Changing a nanobody against a NifU domain protein

The target was the NIF system FeS cluster assembly NifU N-terminal domain-containing protein of Mycoplasmopsis gallinacea.

Target sequence: MHFNPNDAREIIMSNYKKAKEHKNVFHFVSETCSDDIFLYAKFENDVLVDYDYTAKGCSVFLSATEIFLNLVKNKTRNQIKELYALFDQFINQENLTEEQVKSLGDLWVFFNVKTHLNRVACALLTPKNLEKL

Starting nanobody, numbered sequentially along the chain: QVQLVESGGGLVQPGGSLRLSCAASGFTISDYVMGWYRQAPGKQRELVARFFVNGFTTYADSVKGRFTISGDNAKNTVYLQMNSLKPEDTAVYYCNANSGIASDSGEIYDYWGQGTQVTVSS

Structure prediction before any mutation:
């Protein structure tokens, strides 16, 4: 059976729509690179009680996704928004307090993604979209 | 070749002071997060202090206010000034250099010195 690009496009779009219709499943894509995540995120009483995901992309994106999700499991939406804001400020080399930097946990390893790797968007893709939920 | 050489350890009485040095070669400390860790007998290695590339510092709660980490880019050396030393500070102190995410493949270069013994005892 030969693979027709138009048939593949239709298969992808049909299943993409079905994925978007599943409760608690979200799809985030990068505008500038091939980073792609399907995220299951369940909130109960304003707390992220469970998540799972499948993703592909660069290592900055994948590692930031894993570390951020581990930090925000069992946190409220406001706590997730606060951590995202701190991480964004940290990556952009804005001044944080010592306690704020400590709250980033292992996210500190992204200290150089703006200047050295030019990978800010990759590091922030999952955090930026999760905090909007 | 990457090398981290600690010096300045020794025996000191409680309340005393020591200054540890970590001389780096094979890389530029301004490109790395430099750190001091310690390991007492029978305990896990623990973070003492970090020195970030922009000069920002963080400390373990147990040493905050007593220890100061600093860097000298011209000498490619990181220091740990330890004041008001307690018997609980007795440990082997290790210098660490960490690159953060170094590539799209997710590599992190993590270098360690051999350690220097600090003993706080009356």

All structures and shifts in binding described here were computed, not measured.

With F56Q/T58N, the nanobody was predicted to bind more loosely than the starting design. In its CDR2 loop, F56 had rested against target L96, T97, E98 and V101, and T58 against E98 and V101. Q56 hydrogen-bonded to the L96 backbone but left V101, while N58 only brushed the target. The new polar contact apparently did not repay the lost packing.

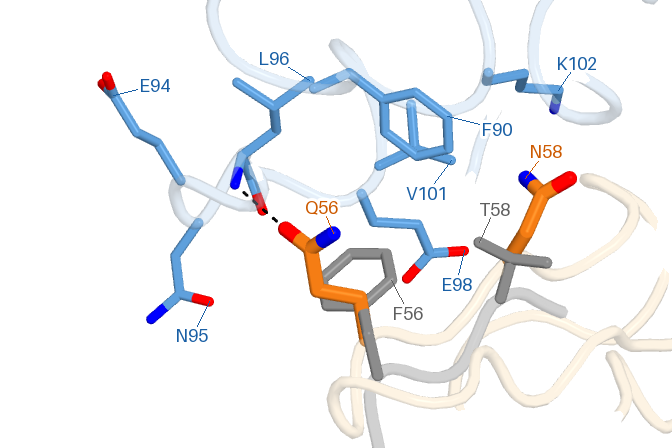
F56Q/T58N near target L96, E98 and V101, with old side chains gray, new ones orange and target residues blue. Throughout, dashed lines are the polar contacts of just the one model drawn; the text counts only contacts that most of the models share.

For T58R/I101N, predicted binding deteriorated sharply from the start. Binder I101, in CDR3, had lain against target V109, F110 and L117, with backbone hydrogen bonds to V109 and N112. The variant could not be placed reliably on the target. A bulky charge at 58 or a polar amide among hydrophobic neighbors at 101 could have been responsible.

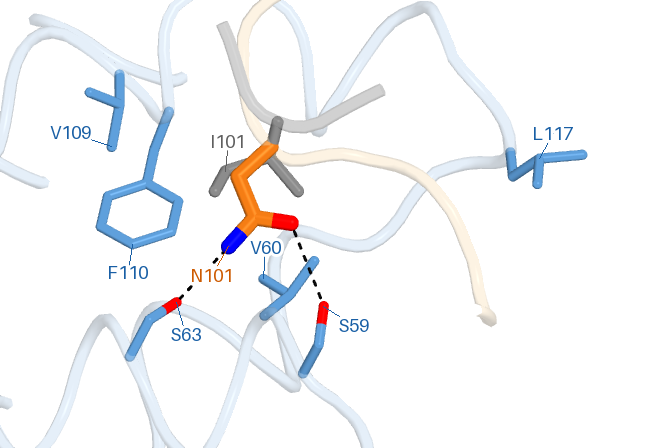
I101N among target V109, F110 and L117.

R50L was strongly unfavorable in the predictions. Binder R50 had lain against target W108, whereas L50 made no consistent contact. Arginine can lay its flat, charged end over a tryptophan ring, and leucine, although hydrophobic, probably lacked the reach.

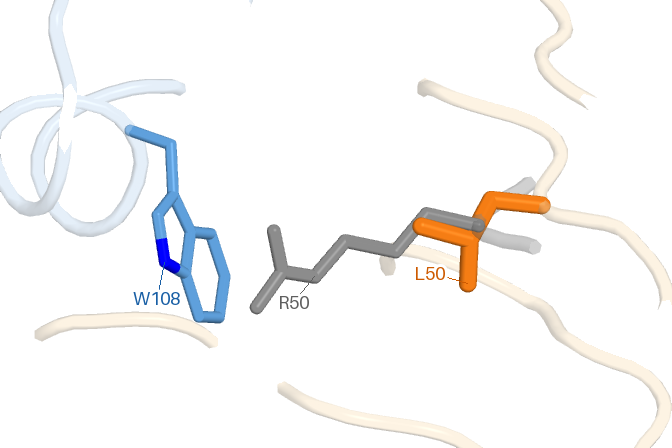
R50L beside target W108.

I101V brought no real departure from the starting design's predicted affinity, and I101 stayed. Valine kept the backbone bonds to target V109 and N112 and the contacts with F110 and L117, giving up only the packing against V109. A smaller branched hydrophobic residue seemed sufficient.

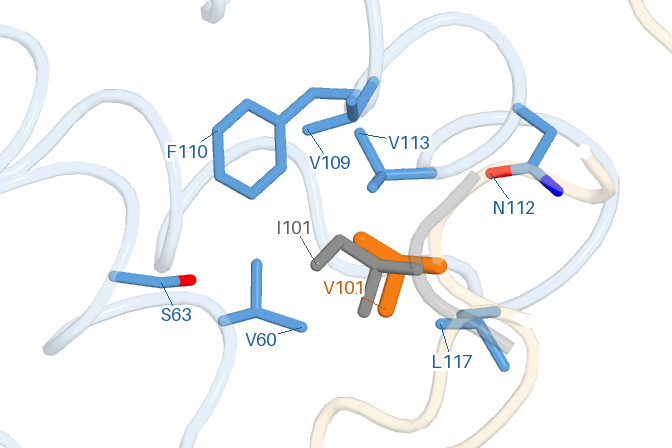
I101V with target V109, F110, N112 and L117.

The V33L/F56R design was predicted to bind far more loosely than the start. Binder V33, in CDR1, had sat against target W108 and F111, where a longer leucine might crowd the rings. Arginine at 56 put a charge where phenylalanine had covered target L96 and V101. No dependable bound structure emerged to distinguish these explanations.

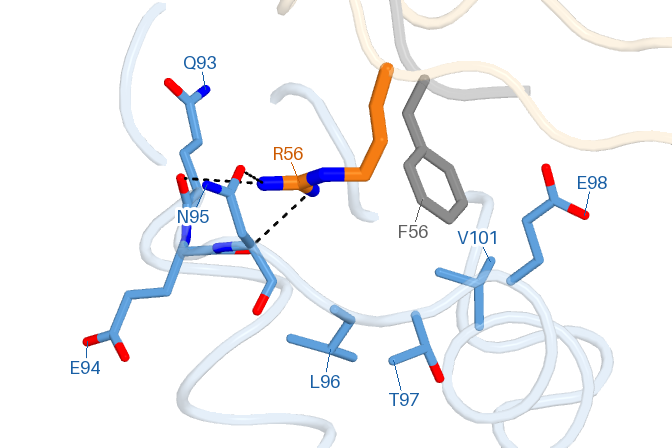
F56R near target L96, T97, E98 and V101.

With S99D/G100P, modelled binding also deteriorated greatly, leaving the starting design in place. The backbone of binder S99 had bonded to target N112, and G100 had grazed V109 and F111. Proline restricts the backbone where glycine frees it, so the loop may have been distorted, but the variant's placement was uncertain and aspartate could have contributed.

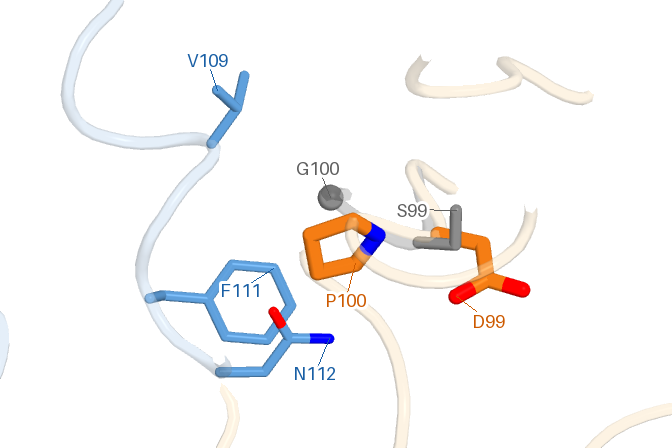
S99D/G100P laid onto the earlier design's pose, near target V109, F111 and N112.

S103A was predicted to be favorable and gave the best design so far. Binder S103 had skimmed target L117, while A103 lightly touched S59, V60 and R119. Nearby, binder I101 traded packing against target V109 and L117 for V60, and binder S105 lost its backbone bond to target S59. Removing the hydroxyl may have let CDR3 settle differently, though these contacts did not clearly explain the gain.

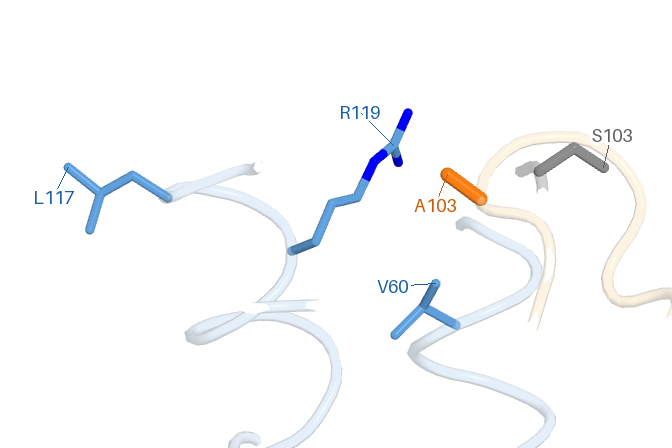
S103A near target V60, L117 and R119.

Adding V53T/I108V brought a further improvement in predicted affinity, and both changes were carried forward with S103A. Binder position 53 still lay against target F111, and binder position 108 against target V109. Threonine kept valine's branched shape while adding a hydroxyl, and valine shortened isoleucine by a carbon. The unchanged contacts revealed neither why the pair helped nor which change mattered.

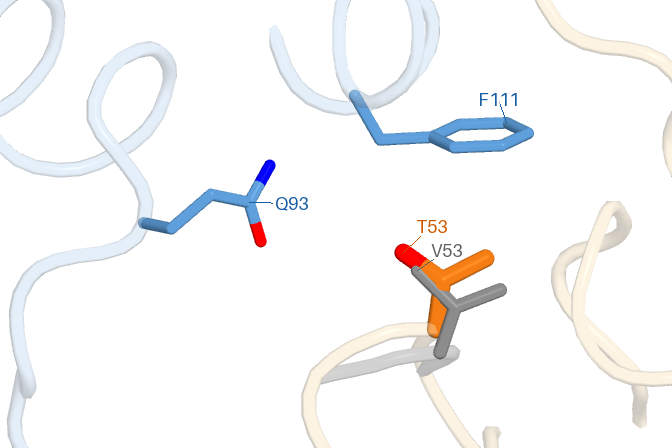
V53T beside target Q93 and F111.

With N54V/F56R, the nanobody was expected to bind more loosely than the best design so far. Either residue at binder position 54 only grazed target Q93. R56 kept contact with target V101 and bonded to the E94 backbone, but lost the packing that F56 had made with L96. As with glutamine earlier, trading hydrophobic contact for a hydrogen bond looked unprofitable, although neither change at 56 was tested alone.

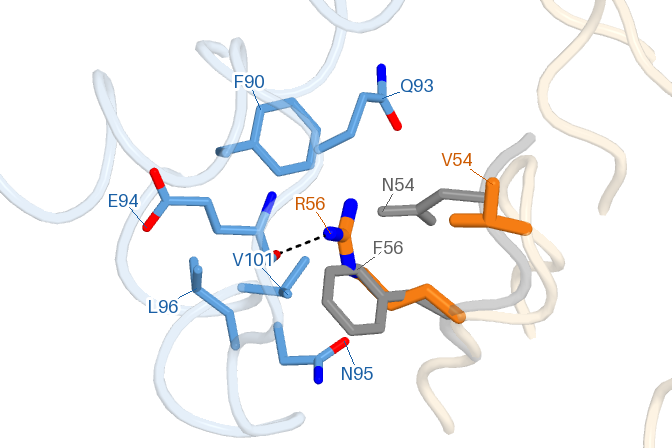
N54V/F56R near target Q93, E94, L96 and V101.

For T57N/Y59H/I101N, computed binding fell far below that of the best design so far. Binder position 57 stayed marginal, and H59 kept the backbone bonds to target E98 and K102 while adding a hydrogen bond to E98. Binder N101 still met target V109 and F110 and bonded to S63, but lost its backbone bond to N112. Binder D104 also lost its bond to target S59, and binder V108 its packing against target V109. Disturbance of CDR3 was a plausible cause, though no single change could be blamed.

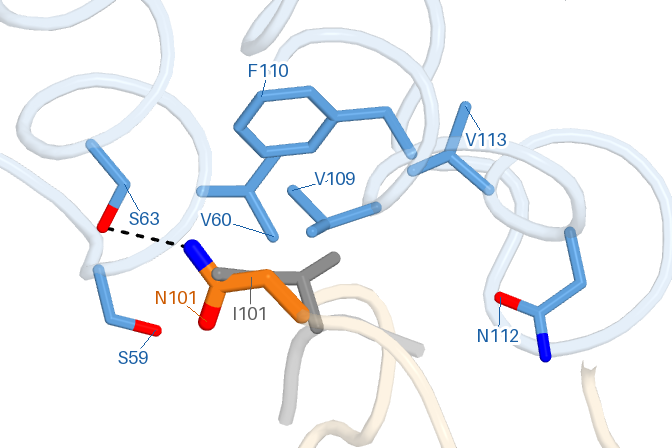
I101N with target S63, V109, F110 and N112.

T53R/A103G was predicted to be highly unfavorable. In the best design so far, binder T53 rested on target F111, and A103 by now sat against target L117. R53 and G103 made only glancing contacts, and binder V108 no longer packed against target V109. Arginine may have been too long to sit on the ring, while glycine removed a methyl group and perhaps loosened the loop.

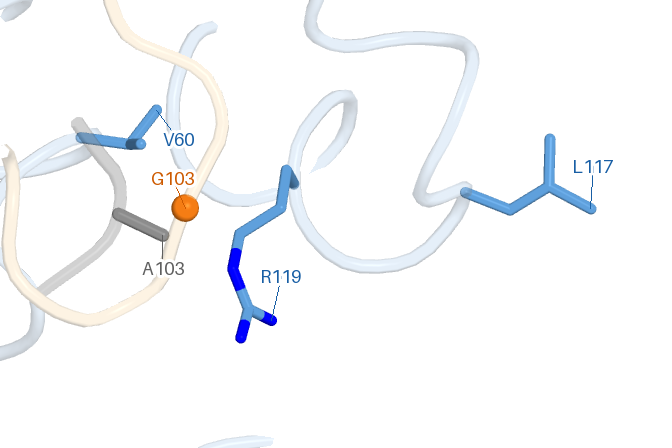
A103G near target V60, L117 and R119.

F56I left predicted affinity about level with the best design so far and was not adopted at this step. Isoleucine covered target L96 and V101 as phenylalanine had, suggesting that this patch needed a hydrophobic partner but not necessarily a ring. Binder S99 gained a backbone bond to target N112, and binder A103 a contact with target R119, without evident benefit.

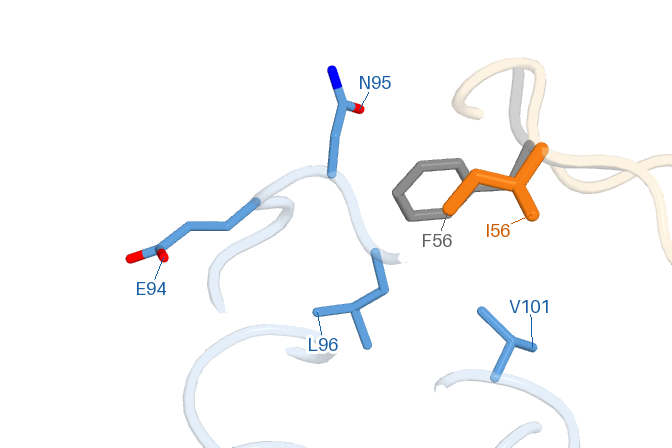
F56I beside target L96 and V101.

The F56I/S99K/Y109E design was predicted to bind more tightly and became the best design so far. Binder I56 again covered target L96 and V101. Binder K99 made a backbone bond to target N112, which S99 had only brushed, while binder position 109 had no stable target contact before or after. Because F56I alone had been neutral, the gain probably involved S99K, Y109E or the combination. The N112 bond had also appeared in that neutral design, so the contacts left the improvement unexplained.

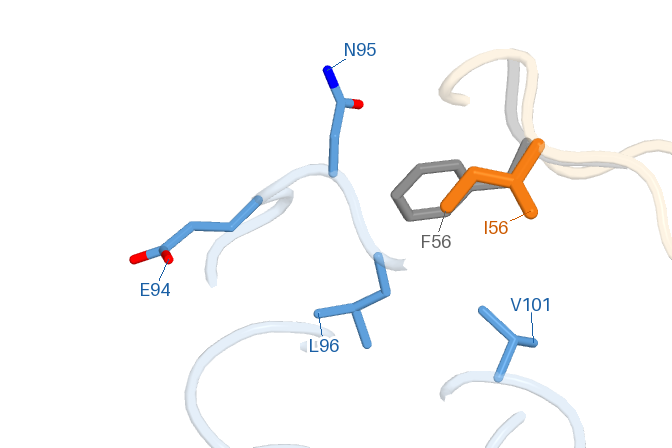
F56I with target E94, N95, L96 and V101.

With D31N, modelled binding held roughly steady against the best design so far, and D31 was retained. This binder CDR1 residue had skimmed target F111, and asparagine added only a light touch on H116. Its charge seemed to matter little at the edge of the interface.

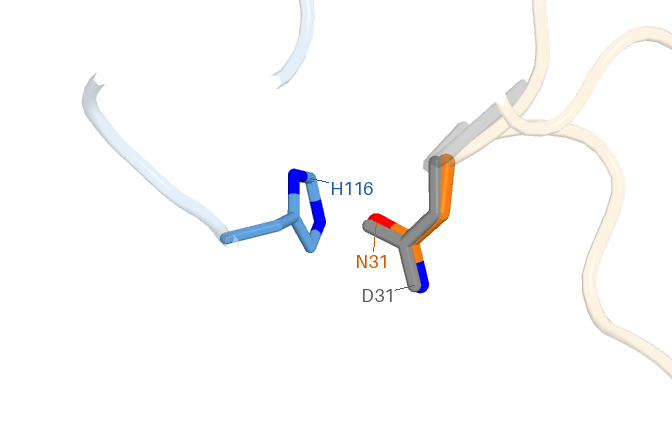
D31N near target H116.

F52M/G100W/I101E was strongly unfavorable in the predictions and yielded no trustworthy bound arrangement. Binder F52 had nestled against target F90, V101 and W108, binder G100 had lain close to target V109, F111 and N112, and binder I101 had rested on target F110. Losing an aromatic ring, enlarging a glycine and placing a charge against a hydrophobic surface could each have hurt.

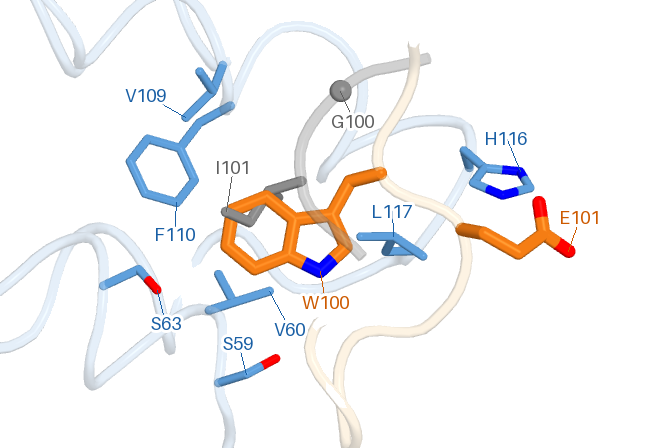
G100W/I101E near target V60, V109, F110 and L117.

The best design overall carried V53T/F56I/S99K/S103A/I108V/Y109E. It was predicted to bind far better than the start, with a confidently modelled interface.

Final sequence: QVQLVESGGGLVQPGGSLRLSCAASGFTISDYVMGWYRQAPGKQRELVARFFTNGITTYADSVKGRFTISGDNAKNTVYLQMNSLKPEDTAVYYCNANKGIAADSGEVEDYWGQGTQVTVSS

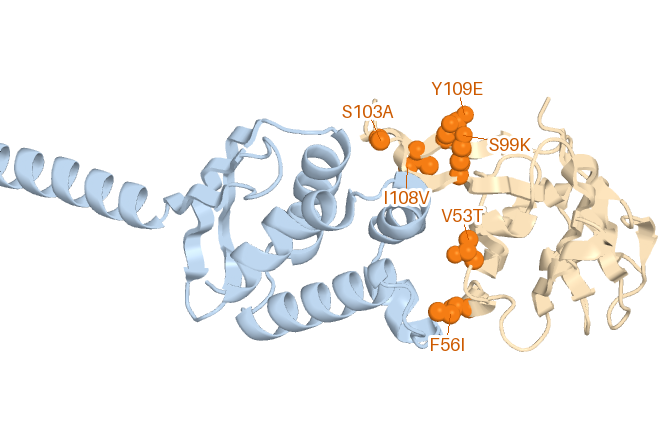
The final complex, with the target pale blue, the binder pale orange and the side chains that differ from the start as orange spheres.

The predictions favored a binder that covered the target's aromatic and aliphatic surface. Binder V33, R50, F52 and N98 surrounded target W108, and arginine at 50 was much preferred to leucine. Small branched residues at binder positions 33 and 53 suited target F111. Target L96 and V101 accepted phenylalanine or isoleucine at binder position 56, with T58 alongside. Next to that patch, target E98 and K102 took hydrogen bonds from the backbone of binder Y59 and formed salt bridges with binder K64 and D61, respectively.

In CDR3, the predictions favored isoleucine or valine at 101 against target F110, and alanine at 103 near target L117. The best design also kept glycine at 100, placed V108 against target V109, and made backbone bonds to target S59, S63, V109 and N112. T53 with V108, and K99 with E109, were supported only as parts of combined changes. Combined changes likewise suggested what else to avoid in the binder: polar or charged residues at 56 and 101, larger residues at 33 and 53, glycine at 103, and replacement of F52, T58 or G100. Extra hydrogen bonds were not favored where they came at the cost of hydrophobic packing.